# Fitting a nanobody to a Panacea domain

How can one small protein cover an oily surface while also satisfying the charges and backbone groups around it? That is the problem posed by this site on a Panacea domain-containing protein from Synergistales. Its helices display aromatic and aliphatic side chains, a strand runs alongside them, and acidic and basic residues lie nearby.

Target sequence: MASVLDVAKYILEKCGPLSAMKLQKLVYYSQAWSLVWDDEPLFDEEIEAWANGPVVRQLYEVHKGKFKVDSDMIDGRSDVLTKDQRETIDAVCEFYSKKNAKSSAT

Starting nanobody (VHH): QVQLQESGGGLVQAGGSLRLSCAASGNIFDDSVFGWYRQAPGKERELVAGILFDDLIKYADSVKGRFTISRDNAKNTVYLQMNSLKPEDTAVYYCAVVAFSGGEPTTLTRYWGQGTQVTVSS

A model of the two together, with the target as the first chain:
């Protein structure tokens, strides 16, 4: 089972540096899409609904207090992700690049 | 809590069409992921279509070109338009959503509808 840090590292390698909010959103969308489409989670860490959007605490501890996040800040391994898991994340990232990071569930 | 209510099932002749609806109650936003599934007697439940927002969409190969998933965020409703129906499409159809639970604290939760029967006669 991959960790949220493995997923976040892959997202940042693919997309380049991101705001913390956008990274947390992409992690959330990737997990939700995997649960529906693949009927399996990408990672076991829980996603919580915070006032400003979805947050995984383990990832928050890496980026708290920082404006931007890049892959070098993440202690994860993107090479543990399967081809199917990478395809799921890729689809979410491509789609989300056309959207704004404004909206979240509250 | 999020609740899902499916409707639109019924009996239809092969080649016909049906439109399924899945109305969500509770706080469902355009960033929730929905899916339509189906389960025929004696078979495993299978994914039919998934949607994130209104434009990241994927279909099972068996329905591609015949079924269309869409959503109306103003009504908190997801649709499955089923055209060119075949007897092998006969199943109970289920809607699902991944959304945050109500209450304190809130966490990401998977919700299922009760199902609606679709029967396609030859």
């Amino acid at each position: 089972m991959a960790s949220v840090l493995d997923v976040a590292k892959y997202i940042l390698e693919k997309c380049g540096p991101l705001s913390a909010m956008k990274l947390q959103k992409l992690v959330y969308y990737s997990q939700a899409w995997s649960l529906v489409w693949d009927d399996e989670p990408l990672f076991d860490e829980e996603i919580e609904a915070w006032a400003n959007g979805p947050v995984v605490r383990q990832l928050y501890e890496v980026h708290k207090g920082k404006f931007k996040v890049d892959s070098d800040m993440i202690d994860g391994r993107s090479d543990v992700l399967t081809k199917d898991q990478r395809e799921t994340i890729d689809a979410v990232c491509e789609f989300y690049s056309k959207k704004n990071a404004k909206s979240s569930a509250t | 809590q999020v609740q899902l209510q499916e409707s639109g099932g019924g009996l239809v002749q092969a080649g016909g069409s049906l439109r399924l609806s899945c109305a969500a109650s509770g706080n469902i936003f355009d960033d929730s992921v929905f899916g339509w599934y189906r389960q025929a007697p004696g078979k495993e439940r299978e994914l039919v279509a998934g949607i994130l927002f209104d434009d990241l969409i994927k279909y099972a190969d068996s329905v591609k070109g015949r079924f269309t998933i869409s959503r109306d965020n103003a009504k908190n409703t997801v649709y499955l338009q089923m055209n060119s129906l075949k007897p092998e499409d006969t199943a109970v159809y289920y809607c699902a959503v991944v959304a945050f639970s109500g209450g304190e604290p809130t966490t990401l939760t998977r919700y299922w509808g009760q199902g609606t029967q679709v029967t396609v006669s030859s």

The structures, and every gain, loss or tie reported here, are computational estimates rather than measurements. Numbering is sequential along each chain, not by an antibody scheme. Swaps always refer to the binder, and each variant is made from and compared with the incumbent, the best design so far.

At the start, the binder's CDR1 loop lies near target K25, Y28 and Y29, and CDR2 covers target W33 and F95. CDR3 stretches from target L35 to the strand around A49, while the framework meets target V36 and W37.

## The helices and the neighboring strand

What happens when CDR3 takes V98L and L108I? The variant comes out behind in the prediction. Leucine at 98 keeps valine's contacts with target A32 and L35 and adds V36. Isoleucine at 108 still touches target Y28 and I47, now with a backbone hydrogen bond to I47. The added contacts do not explain the loss.

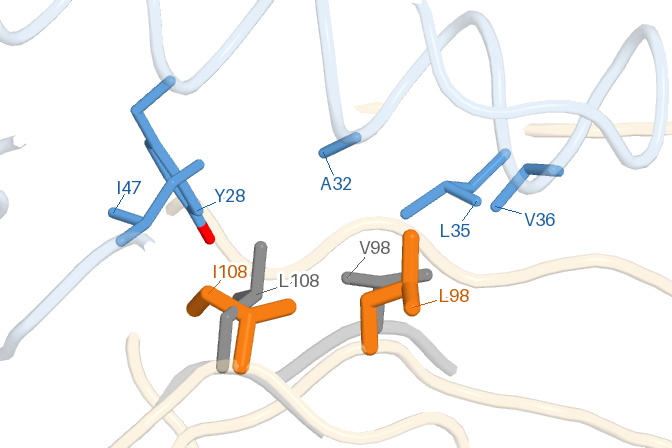
V98L and L108I near target Y28, A32, L35, V36 and I47, with old side chains in gray, new ones in orange and target residues in blue. Here and below, any dashes link polar atoms that lie close in one sampled model; only those that persist from model to model count as bonds in the text.

How does T107L, also in CDR3, fare? It is predicted to improve binding and becomes the incumbent. Threonine only grazes target E46 and I47, whereas leucine rests against E46, plausibly using the nonpolar stem of that glutamate. Elsewhere, binder P105 meets target E48, binder D31 hydrogen-bonds to target Y28, and framework R45 forms a salt bridge with target D39.

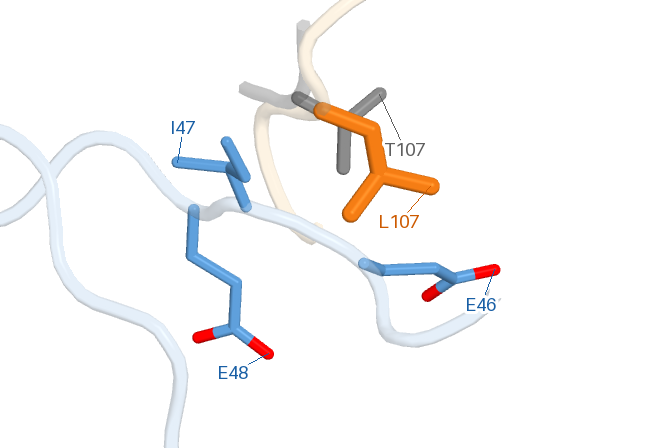
T107L beside target E46, I47 and E48.

What of G35K in CDR1 with L52W in CDR2? Predicted binding is far weaker. Where glycine hardly reaches target V36, lysine hydrogen-bonds to its backbone. Leucine at 52 sits among target Y29, W33 and F95, but tryptophan meets W33, W37, T88, A91 and V92 as the nanobody docks differently. The added bulk probably does not fit the original arrangement.

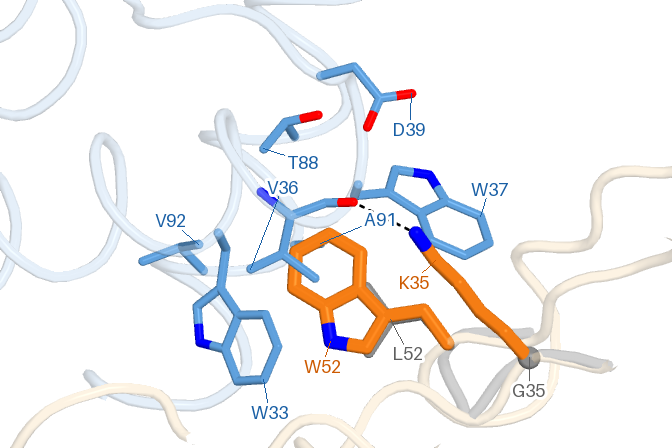
L52W and G35K near target W33, V36, W37, A91 and V92, with the old binder laid onto the new pose.

What does F100P do in CDR3? It makes a much poorer predicted binder. Phenylalanine spans target Y28, I47, E48, A49 and P54, and proline holds none of them. Proline's short ring probably lacks the reach, and it may also constrain the loop.

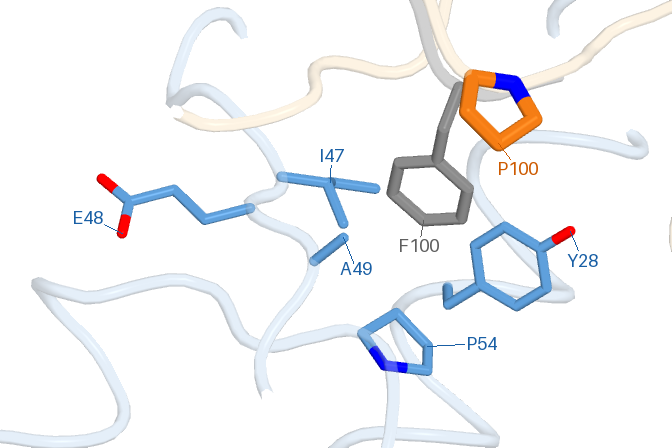
F100P with target Y28, I47, E48, A49 and P54.

And P105N, further along that loop? This swap is predicted to impair binding. Position 105 trades its contact with target E48 for a backbone hydrogen bond to A49, while binder D31 leaves target Y28 and binder R45 loses target D39. The new bond apparently does not make up for changes elsewhere.

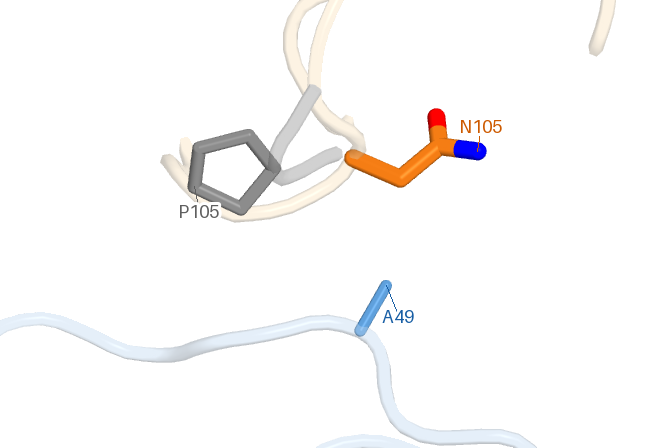
P105N near target A49, with the old binder laid onto the new pose.

## CDR1 and the surfaces around it

How do S32T in CDR1 and G50N in CDR2 compare with the incumbent? They come out behind in the prediction. Either residue at 32 only brushes target Y28. Asparagine at 50 presses against target W33, V36 and W37, which glycine scarcely touches, and binder D31 loses target Y28. Burying a polar amide among these nonpolar groups may be costly.

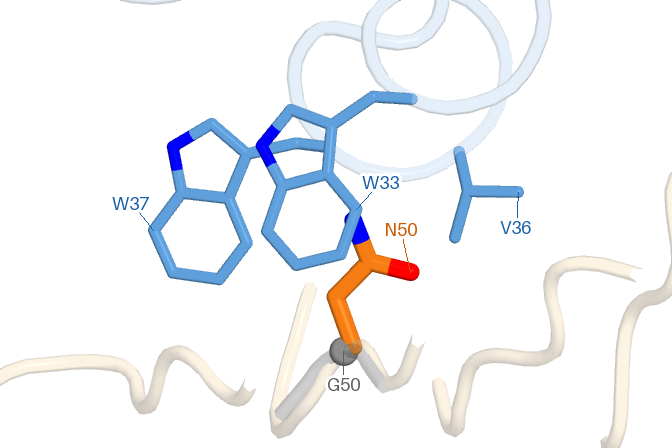
G50N facing target W33, V36 and W37.

What follows when D31Y in CDR1 accompanies V98L? The pair is predicted to impair binding severely. Tyrosine lies against target K25, Y28, Y29 and P54, but gives up aspartate's salt bridge to K25 and side-chain hydrogen bonds to Y28 and Y29. Leucine at 98 again adds target V36. Losing the polar partners is a plausible cause, although V98L may contribute.

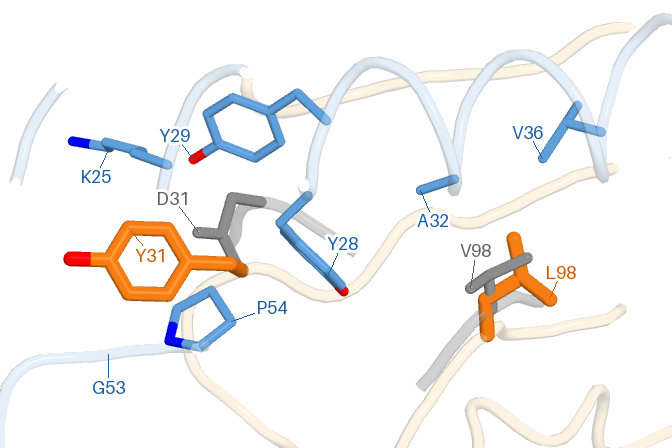
D31Y and V98L among target K25, Y28, Y29, A32, V36 and P54.

What about K58I in CDR2 with T106W in CDR3? Predicted binding is weaker. Isoleucine touches target W33 and W37 just as lysine does, and tryptophan keeps threonine's contact and backbone bond with target A49. Neither finds a new partner, and the links from binder D31 to target Y28 and binder R45 to target D39 suffer.

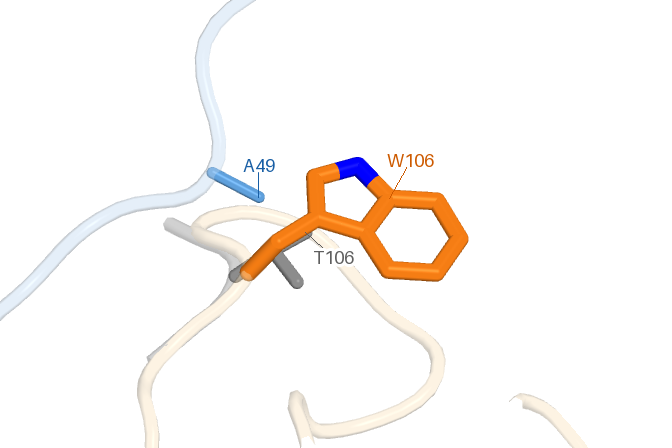
T106W beside target A49.

How does the design respond to G50Y and L108Y? It falls far behind in the prediction. No reliable binding arrangement emerges, so the new contacts cannot be read. In the incumbent, G50 lies close to target W33, V36 and W37, and L108 meets target Y28 and I47. Crowding by an aromatic ring is possible but unproven.

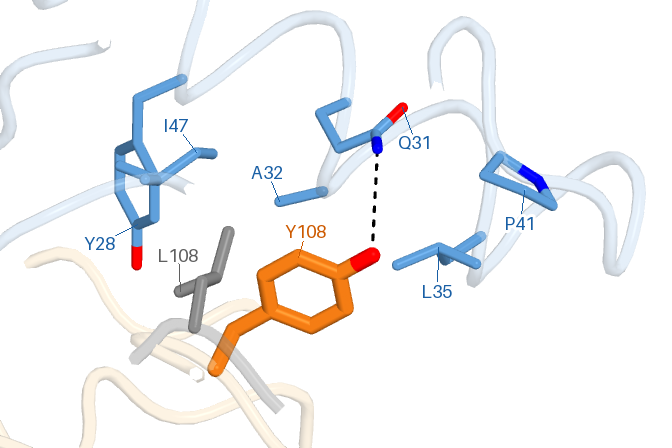
L108Y with target Y28, Q31, A32, L35, P41 and I47.

What is the effect of V33I in CDR1? The variant is a far poorer predicted binder. Both side chains touch target A32, W33 and V36, but with isoleucine, binder L56 loses target A91 and binder D31 loses a hydrogen bond to target Y28. So large a penalty for one extra carbon suggests a tight space.

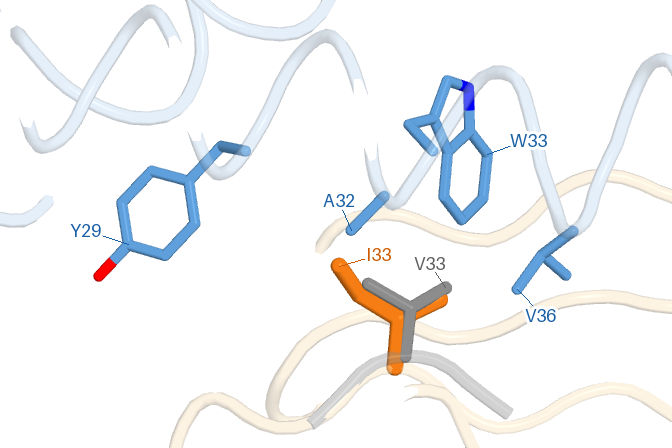
V33I against target Y29, A32, W33 and V36.

Where do D31L and K58Y leave the design? Predicted binding is much weaker. Leucine touches target Y28 and P54 and keeps the backbone bond to Y28, but cannot reproduce aspartate's salt bridge or side-chain hydrogen bonds. Tyrosine at 58 retains target W33 and W37. As with D31Y, binder L52 loses target F95, hinting that position 31 helps seat CDR2.

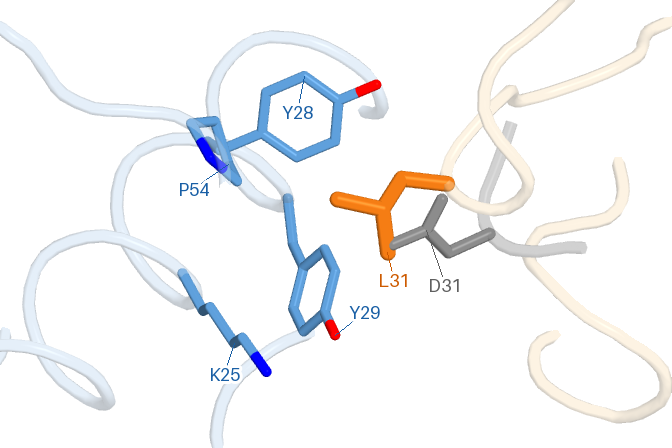
D31L near target K25, Y28, Y29 and P54.

## The aromatic patch and the CDR3 flank

What comes of F34I in CDR1 with F53L in CDR2? Together they come out far behind in the prediction. Position 34 remains marginal to target V36, while shrinking 53 keeps target F95 but drops Y29 and K99. The cause is unclear, since F34I could also disturb the nanobody's own core.

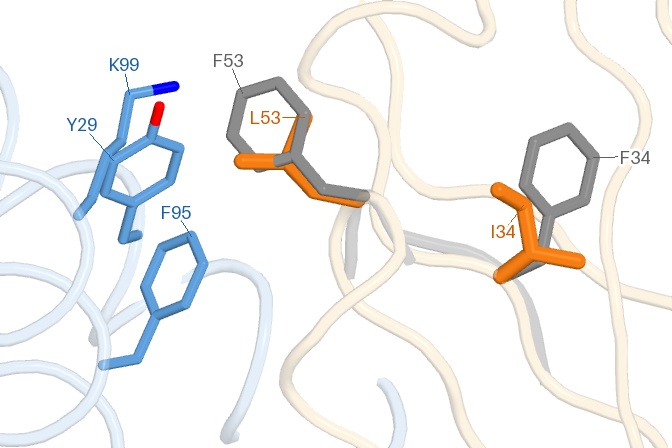
F53L and F34I, with target Y29, F95 and K99.

What if CDR3 carries F100L and the reversion L107T? Predicted binding is about unchanged, and the incumbent stays. Leucine at 100 keeps target I47 and A49, while binder F29 takes up target Y28 and P54. Threonine at 107 lets go of target E46, which binder P105 now meets. Neighbors seem able to compensate, so position 100 need not be aromatic.

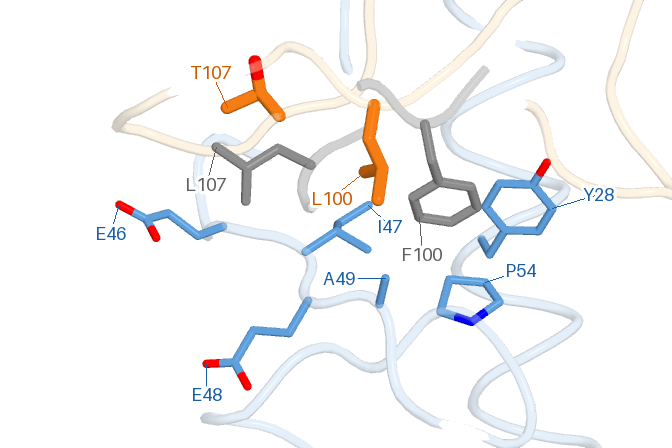
F100L and L107T with target Y28, E46, I47, E48, A49 and P54.

How does V33A fare alongside F53G? The variant is a better predicted binder and becomes the incumbent. Alanine keeps target A32 and V36 but releases W33. Glycine gives up target Y29 and K99 and only skims F95, and binder D31 leaves target Y28. Relief of crowding at 33 would fit the V33I result, but neither swap is tested alone.

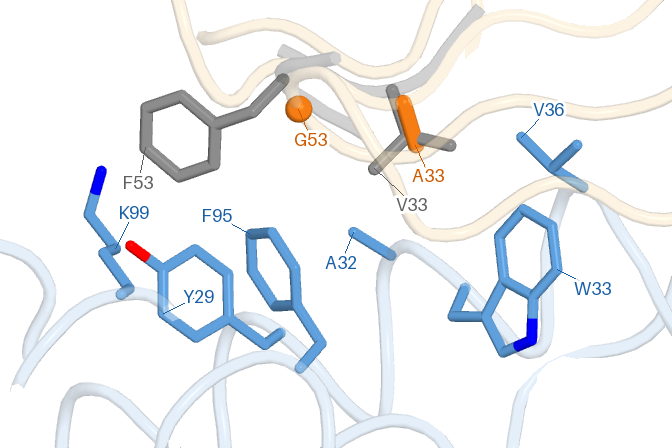
V33A and F53G near target Y29, A32, W33, V36, F95 and K99.

What do P105H and L108Y do in CDR3? They are predicted to impair binding. Proline's faint contact with target E48 gives way to a histidine with no lasting partner. Tyrosine retains target Y28 and I47 and extends to E48, A49 and P54, while binder F100 loses target Y28, I47 and E48. The two rings appear to compete for one surface.

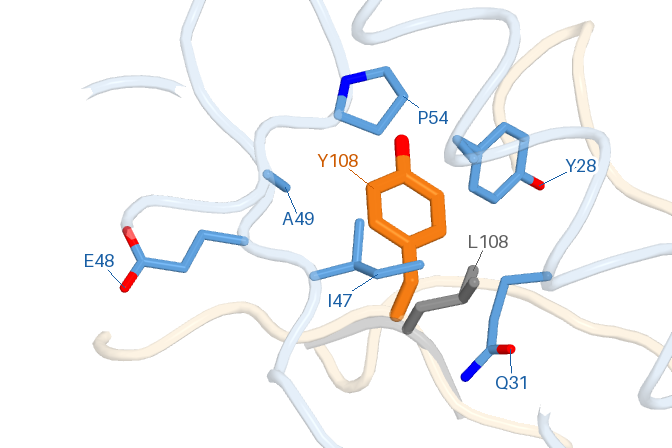
L108Y with target Y28, I47, E48, A49 and P54.

## The strand edge and the charged rim

What happens with P105G and T109R in CDR3? The variant comes out ahead in the prediction and takes over as incumbent. Glycine makes a backbone hydrogen bond to target A49, and arginine, replacing an unengaged threonine, forms a salt bridge with target E46. Binder E104 also reaches target W50 and A51. Asparagine at 105 makes the same backbone bond without benefit, so any help from glycine may come from its flexibility.

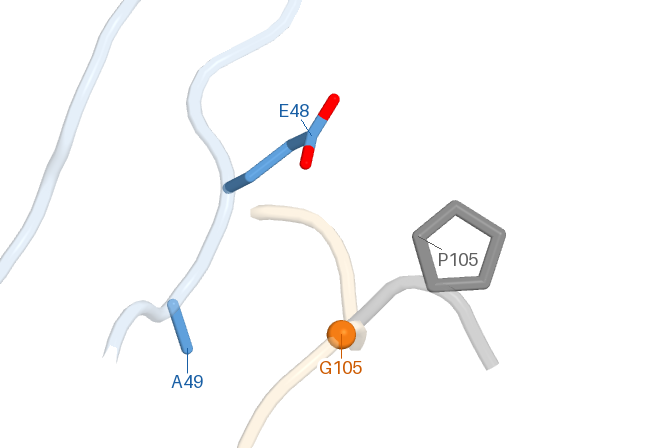
P105G beside target E48 and A49.

How do D55M in CDR2 and T106M in CDR3 perform? The result is a poorer predicted binder. Methionine at 55 stays against target F95 but forfeits aspartate's salt bridge to target K102. Position 106 keeps its backbone bond to target A49. The missing charge is the likelier explanation, though the swaps are not separated.

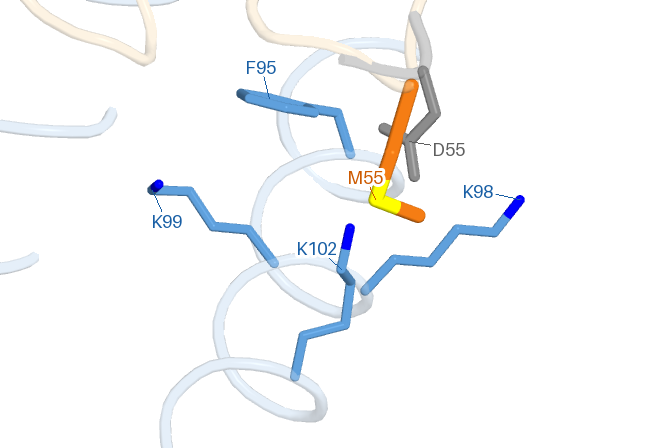
D55M near target F95, K98, K99 and K102.

What about G53Y with V98M? The prediction is roughly level, so neither swap is kept. Unlike glycine, tyrosine engages target Y29, F95, Y96 and K99 and hydrogen-bonds to the backbone of V92. Methionine matches valine's contacts with target A32 and L35. Gains may be offset as binder D31 loses its salt bridge and binder L52 loses target F95.

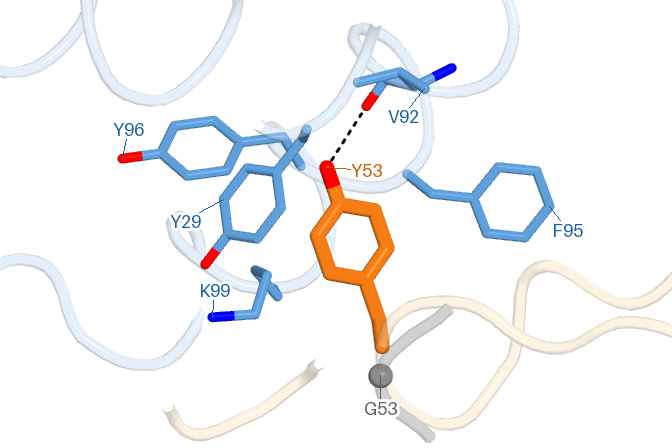
G53Y among target Y29, V92, F95, Y96 and K99.

What does R109Y do in CDR3? Predicted binding holds about steady, and arginine stays. Tyrosine loses the salt bridge to target E46 and finds no stable replacement. The bridge therefore seems to add little, which points indirectly to P105G as the more useful half of the earlier pair.

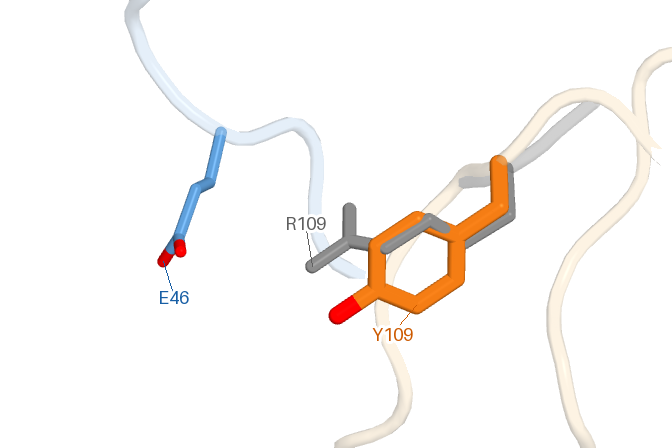
R109Y near target E46.

## What this target wants

The best design carries V33A, F53G, P105G, T107L and T109R. It comes out far ahead of the starting nanobody in the prediction, with a confidently modelled interface.

Final sequence: QVQLQESGGGLVQAGGSLRLSCAASGNIFDDSAFGWYRQAPGKERELVAGILGDDLIKYADSVKGRFTISRDNAKNTVYLQMNSLKPEDTAVYYCAVVAFSGGEGTLLRRYWGQGTQVTVSS

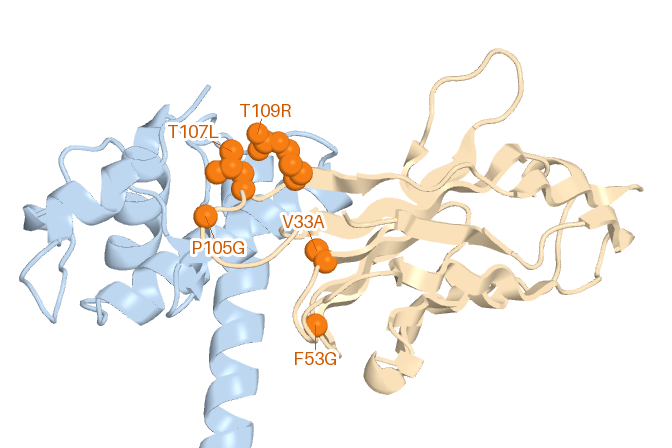
The whole final complex, with the target in pale blue, the binder in pale orange and side chains that differ from the start as orange spheres.

The predictions favor moderately sized nonpolar groups over the helices: binder L52 and L56 at target W33 and F95, and binder V98 at target A32 and L35. Small residues appear to suit binder positions 33 and 50, while 53 can do without a side chain when paired with V33A.

Along the strand, they favor a hydrophobic side chain with some reach at binder 100, leucines at 107 and 108, and glycine at 105, with the binder backbone bonding to target I47 and A49. At the rim, they favor keeping binder D31 and D55 opposite target K25 and K102. Binder R45 and R110 pair with target D39, whereas the charge at binder 109 looks optional.

The changes to avoid, as modelled, are extra bulk at binder 33 and proline at 100. Paired swaps also argue, less directly, against enlarging binder 50, 52 or 108 and against replacing those aspartates with hydrophobic residues. On this surface, extra contacts alone do not promise stronger predicted binding.